Side-chain changes in an antibody Fv modelled against a DeoR family transcriptional regulator

A glutamate in one helix of the target, a bacterial DeoR family transcriptional regulator, lay where two light-chain loops of the starting antibody met. All structures and binding effects described here were computed, and none has been tested experimentally.

Target sequence: MRENRSCVGEAAATLLRGLMIDQAFISASSWSVRGISTPAEDKVTVKRAVASASRQKILVCDATKYGQVATWLALPLAEFNQIVTDDGLPESAIRALAKVDISLLMAKK

Starting Fv: VH: QVQLQQSGAELVRPGTSVKVSCKASGYNVKFGNIEWIKQRPGQGLEWIGVIYFYDGDTNYNEKFRVKATLTADKSSSTAYMQLSSLTSDDSAVYFCARLKRGYWGQGTLVTVSA VL: DIVMTQAAPSVPVTPGESVSISCRSSKSVRYEYGSNFLFWFLQRPGQSPQVLIYRARFRNSGVPDRFSGSGSGTAFTLRISRVEAEDVGVYYCMQSLEEPLTFGSGTRLEIK

Computed backbone of the complex, before any changes:
Amino acid sequence: MRENRSCVGEAAATLLRGLMIDQAFISASSWSVRGISTPAEDKVTVKRAVASASRQKILVCDATKYGQVATWLALPLAEFNQIVTDDGLPESAIRALAKVDISLLMAKK
Amino acid sequence: QVQLQQSGAELVRPGTSVKVSCKASGYNVKFGNIEWIKQRPGQGLEWIGVIYFYDGDTNYNEKFRVKATLTADKSSSTAYMQLSSLTSDDSAVYFCARLKRGYWGQGTLVTVSA
Amino acid sequence: DIVMTQAAPSVPVTPGESVSISCRSSKSVRYEYGSNFLFWFLQRPGQSPQVLIYRARFRNSGVPDRFSGSGSGTAFTLRISRVEAEDVGVYYCMQSLEEPLTFGSGTRLEIK
Repeated sequence: MRENRSCVGEAAATLLRGLMIDQAFISASSWSVRGISTPAEDKVTVKRAVASASRQKILVCDATKYGQVATWLALPLAEFNQIVTDDGLPESAIRALAKVDISLLMAKK
Repeated sequence: QVQLQQSGAELVRPGTSVKVSCKASGYNVKFGNIEWIKQRPGQGLEWIGVIYFYDGDTNYNEKFRVKATLTADKSSSTAYMQLSSLTSDDSAVYFCARLKRGYWGQGTLVTVSA
Repeated sequence: DIVMTQAAPSVPVTPGESVSISCRSSKSVRYEYGSNFLFWFLQRPGQSPQVLIYRARFRNSGVPDRFSGSGSGTAFTLRISRVEAEDVGVYYCMQSLEEPLTFGSGTRLEIK
């Protein structure tokens, strides 16, 4: 139920805001130089709460999902300290990401 | 560990040019950048600009756009800043840095003296 | 350009006491729904600046817990409890939200 999911998301976010986390790994199904996005509005609140509570934020994402944009921008890319992806990024993406000043790790497939 | 090693102090005459180097080690410079900062004696800090090793692209503080030219050599992991048409106002310590990562070079004193 | 203002050019302190240093920005340095892109540096005499606090509130590695950062948007505070002699130097805030990156004018901590 939409109301139930909204209540659960808000309660989880409230709990997270009371924490101090050393390192968070945040996943994304849609990402670009603008940030990570999701079709699920209730996930936005939780992702933002995790990011706000964390000293280090690491984006873990699939290169094939780069350039995809979903309805809700959850976090800007500058929020992250590091991006971990695979070696499938096109050259234009690598050039754009090099300007964001974020550590980029591209693991071989 | 990240290290930024700058070239030594320079004593130069007005109207000439000077080139300061900054050798980076301890990280993958391909996706890195080097920023440059000016500090006159007893004064605050001014951001000059940034250079990206990937493609040599730059962005300058407008105040320094004519004064400073930033270049980089990926193969030697070294960034350079050239200051032109030197005047006494250019006498300062110049730092290279990765500001958003909190790494600073040791500084290079440039003294412009008649 | 974002103007960073540190209204106090110096603050005297007795060793063992606490002090607060303020910084204001001409526009919010909070990036959308995320963090405040605000650094605190300490420059000891004859040295390069060193990072104390990043993202307004997180201590850099090796920084004692008597240093703490707070604030959001346009107003920020660095608090130093139980001040020690080695804390002498100039404290700068810096915004990293937009280029050109800009620094406050600095606040000198002086031991009485």

HC and LC denote the antibody's heavy and light chains, numbered sequentially along each chain rather than by an antibody scheme. The LC faced that glutamate, target E79, and the loop around target R55. The HC faced the helix spanning target E91 to K99, along with target D101. Each step was built on and compared with the reference, the best design up to that point.

Step 1. With LC F58→W in CDR-L2, the modelled interface improved. Phenylalanine had rested against target S54 and R55, and tryptophan kept both while reaching target A53. Its larger ring probably covered more of this helix-to-loop junction. The variant became the reference.

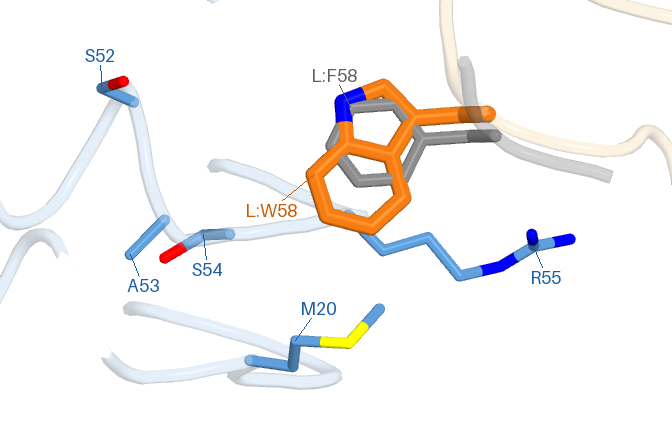
LC F58→W beside target A53, S54 and R55, with the old side chain gray, the new one orange and target residues blue. Throughout, dashed lines are the polar contacts of just the one model drawn; the description keeps to bonds found in a majority of the models.

Step 2. HC R98→V + LC Y33→K, in CDR-H3 and CDR-L1, ranked lower and was dropped. Valine gave up a salt bridge to target D101. Lysine found no stable contact where tyrosine had lain against target R48, perhaps because two positive side chains make poor neighbours. Either loss could have outweighed the packing gained elsewhere, at target L104 and A78.

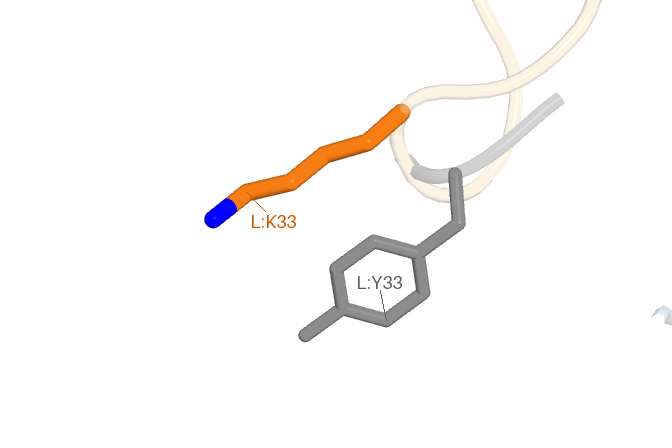
LC Y33→K, with the earlier binder superimposed on the new pose and no target residue near enough to draw.

Step 3. The CDR-L1 combination LC Y31→H + G34→N + F37→L underperformed in silico. Histidine still rested on target P76, and asparagine added a hydrogen bond to target E79, but leucine lost the phenylalanine's contact with target A78. That lost nonpolar packing was a plausible cost, although the changes were not separated. The reference was kept.

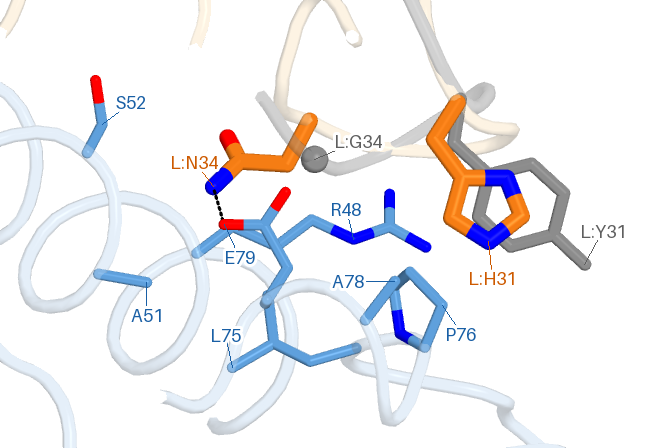
LC G34→N and Y31→H near target P76, A78 and E79.

Step 4. LC R59→K in CDR-L2 left the ranking essentially unchanged and was not adopted. Arginine had hydrogen-bonded to target R55 through its own backbone, whereas lysine only grazed that residue. The side chain here appeared to contribute little.

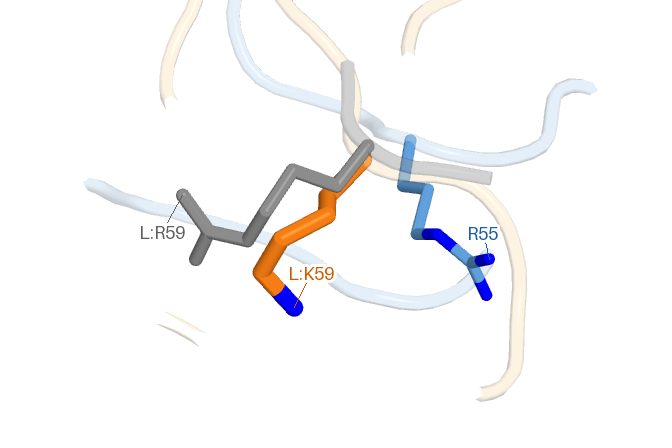
LC R59→K next to target R55.

Step 5. After LC S35→N in CDR-L1, the modelled interface deteriorated sharply. Serine had held target E79 with both backbone and side-chain hydrogen bonds. The variant gave no reliable pose, so its contacts could not be read, but the longer amide may not have fitted where a small hydroxyl did. Serine was retained.

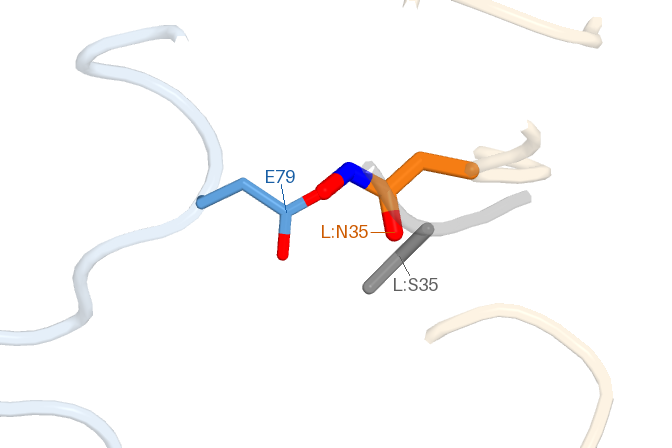
LC S35→N with target E79.

Step 6. HC D55→L + LC Y31→L + LC Y54→F, in CDR-H2, CDR-L1 and the framework respectively, outperformed the reference in silico. HC L55 traded a salt bridge with target K99 for packing against target R95, and LC L31 kept the contact with target P76. LC F54 lay against target R55, whose backbone the tyrosine had hydrogen-bonded. Arginine's hydrocarbon stem can support nonpolar side chains, which may explain the gain, though no single change could be credited. All three were carried forward.

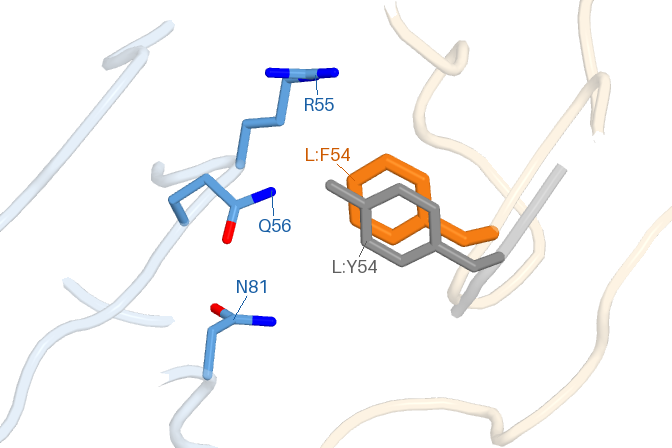
LC Y54→F beside target R55, Q56 and N81.

Step 7. HC F31→R + LC G34→Y + LC R59→V, spread over CDR-H1, CDR-L1 and CDR-L2, ranked below the reference and was discarded. Arginine largely abandoned target I94, L104 and M106, a hydrophobic patch that suited phenylalanine far more naturally than a charge. Tyrosine hydrogen-bonded to target R48 and packed against it and target L75, P76 and E79, but LC R55 lost its bond to the backbone of target E79. Valine preserved the backbone bond to target R55. The vacated patch was a likely, unproven, cause.

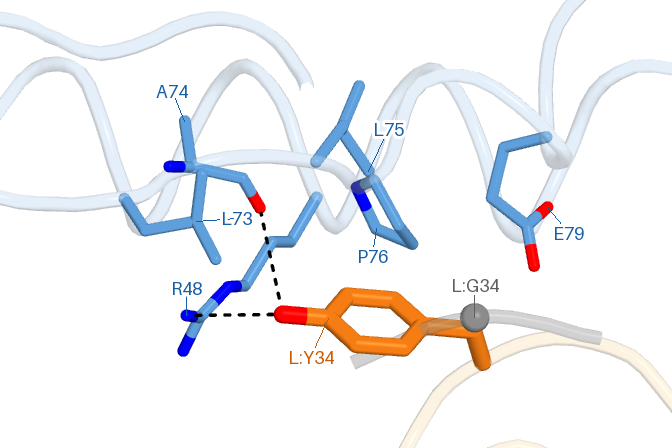
LC G34→Y among target R48, L75, P76 and E79.

Step 8. LC G34→T in CDR-L1 made no clear difference to the modelled interface. Glycine had scarcely reached target E79, while threonine settled against target P76. The position had room for a side chain, but the added contact brought no evident benefit, and glycine stayed.

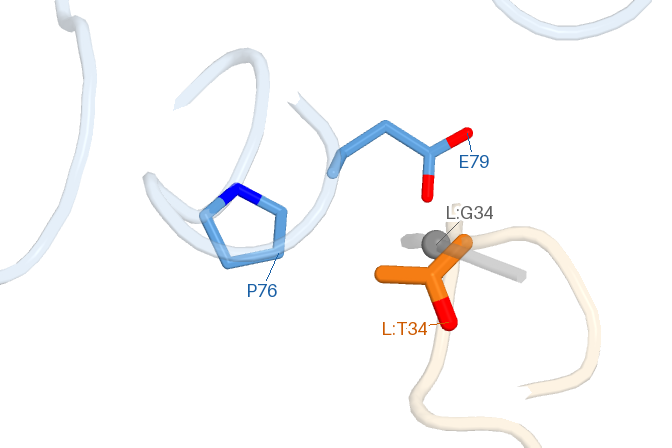
LC G34→T near target P76 and E79.

Step 9. LC W58→V in CDR-L2 ranked far lower and was rejected. Tryptophan had covered target M20, A53, S54 and R55, and valine, apparently too short, held none of them. The effects spread: LC S35 lost its backbone bond to target E79, and HC R101 its salt bridge to target D101, while CDR-H2 contacts rearranged. The large ring may therefore have helped to position the whole Fv.

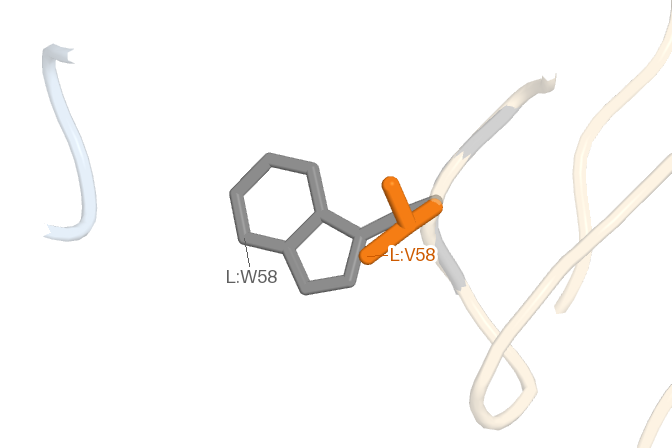
LC W58→V, with the earlier binder overlaid on the new pose and no target residue within drawing range.

Step 10. The CDR-L2 pair LC R55→E + W58→Q underperformed by a wide margin in silico. LC R55, despite lying near the positive target K57, had formed a salt bridge with target E79 and hydrogen bonds to the backbone of target A78 and E79. Glutamate lost these and placed a negative charge beside target E79. Glutamine only brushed the surface that tryptophan had covered. Both changes were plausibly harmful, and neither was kept.

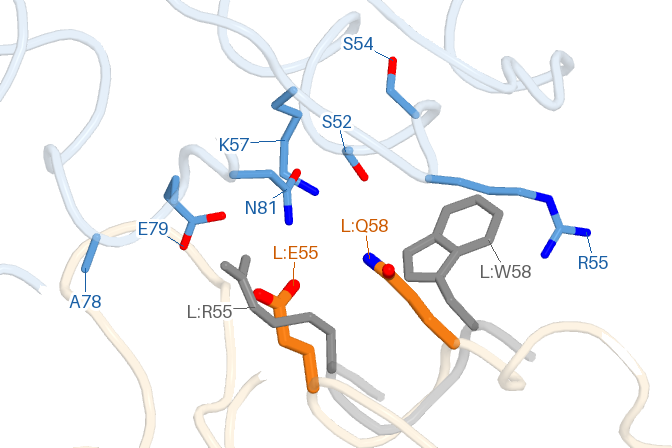
LC W58→Q and R55→E facing target S54, R55, K57, A78 and E79.

Step 11. With HC R101→E + LC W58→F, in CDR-H3 and CDR-L2, the modelled interface deteriorated. The charge reversal removed a salt bridge to target D101. Phenylalanine retained target S54 and R55 but not M20 or A53. Since this reversed step 1, the smaller ring probably explained at least part of the decline. The reference stood.

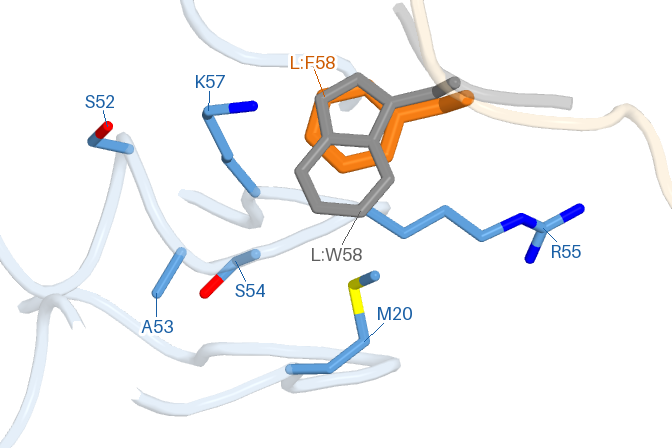
LC W58→F beside target M20, A53, S54 and R55.

Step 12. HC K100→R + LC L101→Y, in CDR-H3 and CDR-L3, ranked higher. Lysine had merely packed against target D101, whereas arginine added a salt bridge and a hydrogen bond to its backbone. Tyrosine, replacing a leucine with no lasting contact, hydrogen-bonded to the same aspartate. LC L31 also gained packing on target A78 and E79. Supplying the aspartate with donors from both chains probably helped, and the pair entered the reference.

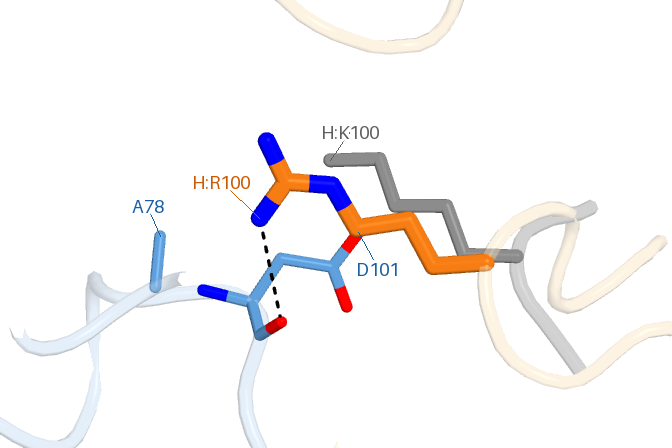
HC K100→R with target A78 and D101.

Step 13. LC S61→G in CDR-L2 performed on a par with the reference in silico and was not taken up. Both residues lay at the fringe of the interface, hardly meeting target R55, so the hydroxyl seemed dispensable.

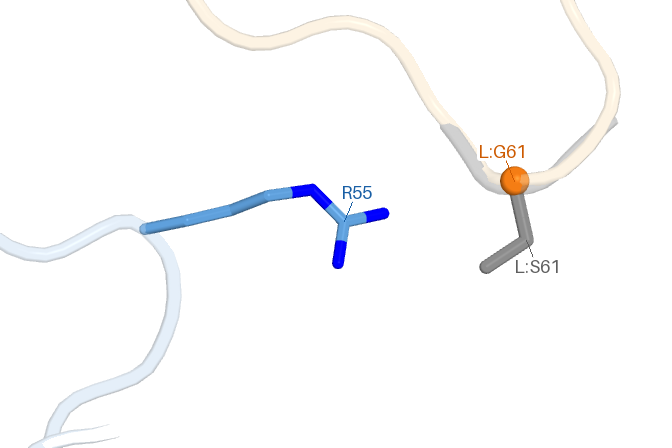
LC S61→G near target R55.

Step 14. For LC G34→L + E99→Y, in CDR-L1 and CDR-L3, the ranking held roughly level. Leucine packed against target R48, L75, P76 and E79, while tyrosine, replacing an unengaged glutamate, only skimmed target D101. HC Y52 gained contacts with that aspartate, and LC Y33 lost target L73. As in step 8, filling the space at LC 34 gave no net advantage. Neither change was retained.

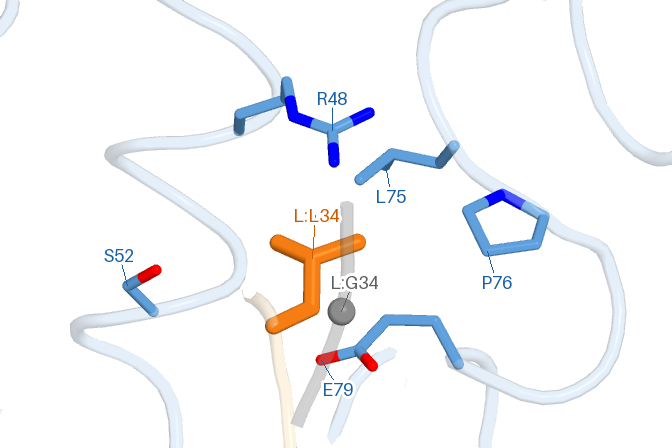
LC G34→L among target R48, L75, P76 and E79.

Step 15. HC R100→K + R101→Q in CDR-H3 left the modelled interface about as good as before. Lysine kept only packing with target D101, losing the salt bridge and backbone bond. HC R101 was by then marginal to the interface, as was its replacement. The tolerance of these losses suggested that LC Y101 mattered in step 12, although it was never tested alone. The reference was unchanged.

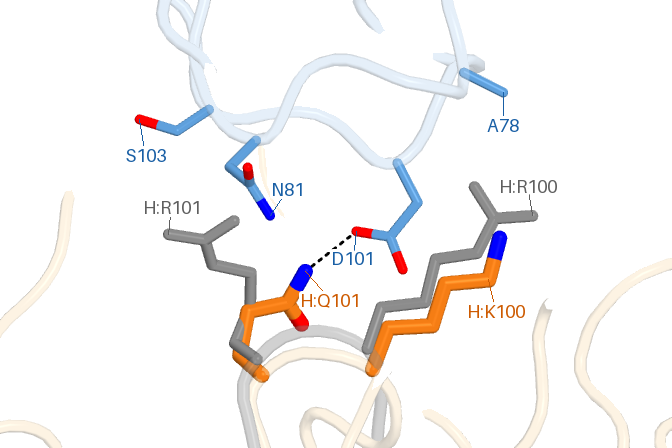
HC R101→Q and R100→K near target N81, D101 and S103.

Step 16. HC R100→K + LC Y33→S, in CDR-H3 and CDR-L1, underperformed in silico and was set aside. This time lysine kept the salt bridge to target D101. Serine still touched target R48, reached P76 and hydrogen-bonded to E79, but lost the tyrosine's contact with target L73. Nearby, LC S35 lost its backbone bond to target E79, and LC L31 its packing on target A78 and E79. Because lysine had been tolerated in step 15, removal of the ring was the likelier cause.

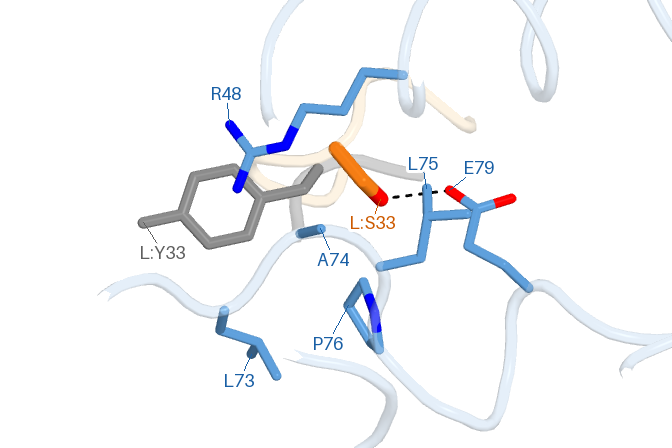
LC Y33→S beside target R48, L73, P76 and E79.

Step 17. HC R100→N + LC Y33→F, in the same two loops, ranked alongside the reference without replacing it. Asparagine kept a hydrogen bond to target D101 but could form no salt bridge. Phenylalanine reproduced the tyrosine's packing on target R48 and L73. Neither the positive charge nor the hydroxyl appeared essential.

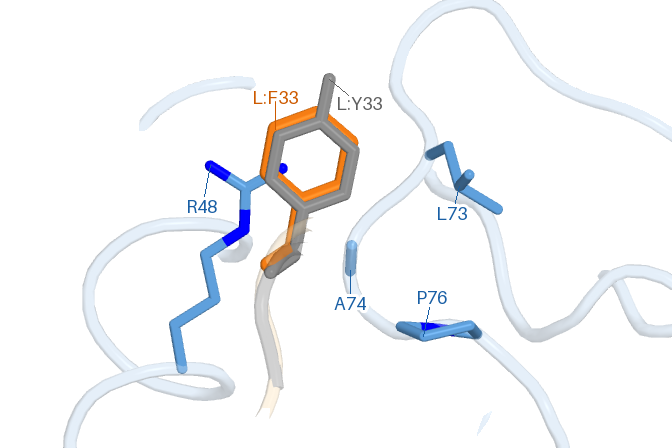
LC Y33→F against target R48 and L73.

The best design was the one from step 12, which had a confidently predicted interface and ranked far higher than the start. It carried HC D55→L + K100→R and LC Y31→L + Y54→F + F58→W + L101→Y.

Final Fv: VH: QVQLQQSGAELVRPGTSVKVSCKASGYNVKFGNIEWIKQRPGQGLEWIGVIYFYLGDTNYNEKFRVKATLTADKSSSTAYMQLSSLTSDDSAVYFCARLRRGYWGQGTLVTVSA VL: DIVMTQAAPSVPVTPGESVSISCRSSKSVRLEYGSNFLFWFLQRPGQSPQVLIFRARWRNSGVPDRFSGSGSGTAFTLRISRVEAEDVGVYYCMQSLEEPYTFGSGTRLEIK

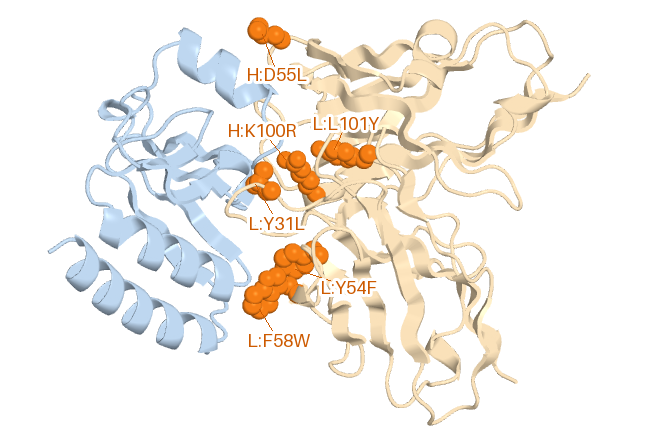
The final complex, with the target pale blue, the binder pale orange and side chains that differ from the start shown as orange spheres.

The predictions favored a large aromatic at LC 58, tryptophan above all, over target M20 and A53 to R55. At target E79 they favored the small hydroxyl of LC S35 together with the positive LC R55. These positions had the strongest support, although LC R55 was changed only in a pair. Evidence from combined changes favored an aromatic at LC 33 against target R48 and L73, phenylalanine at HC 31 on target I94, L104 and M106, and nonpolar side chains at HC 55 and LC 31, 37 and 54. Target D101 appeared to prefer hydrogen-bond donors, supplied by LC Y101 and HC 100, with no strict need for arginine.

The models argued against a small or polar residue at LC 58 and asparagine at LC 35, and more tentatively against negative charge facing target E79 or D101 and positive charge on the hydrophobic patch. Extra contacts at LC 34 and substitutions at LC 59 or 61 brought no predicted gain.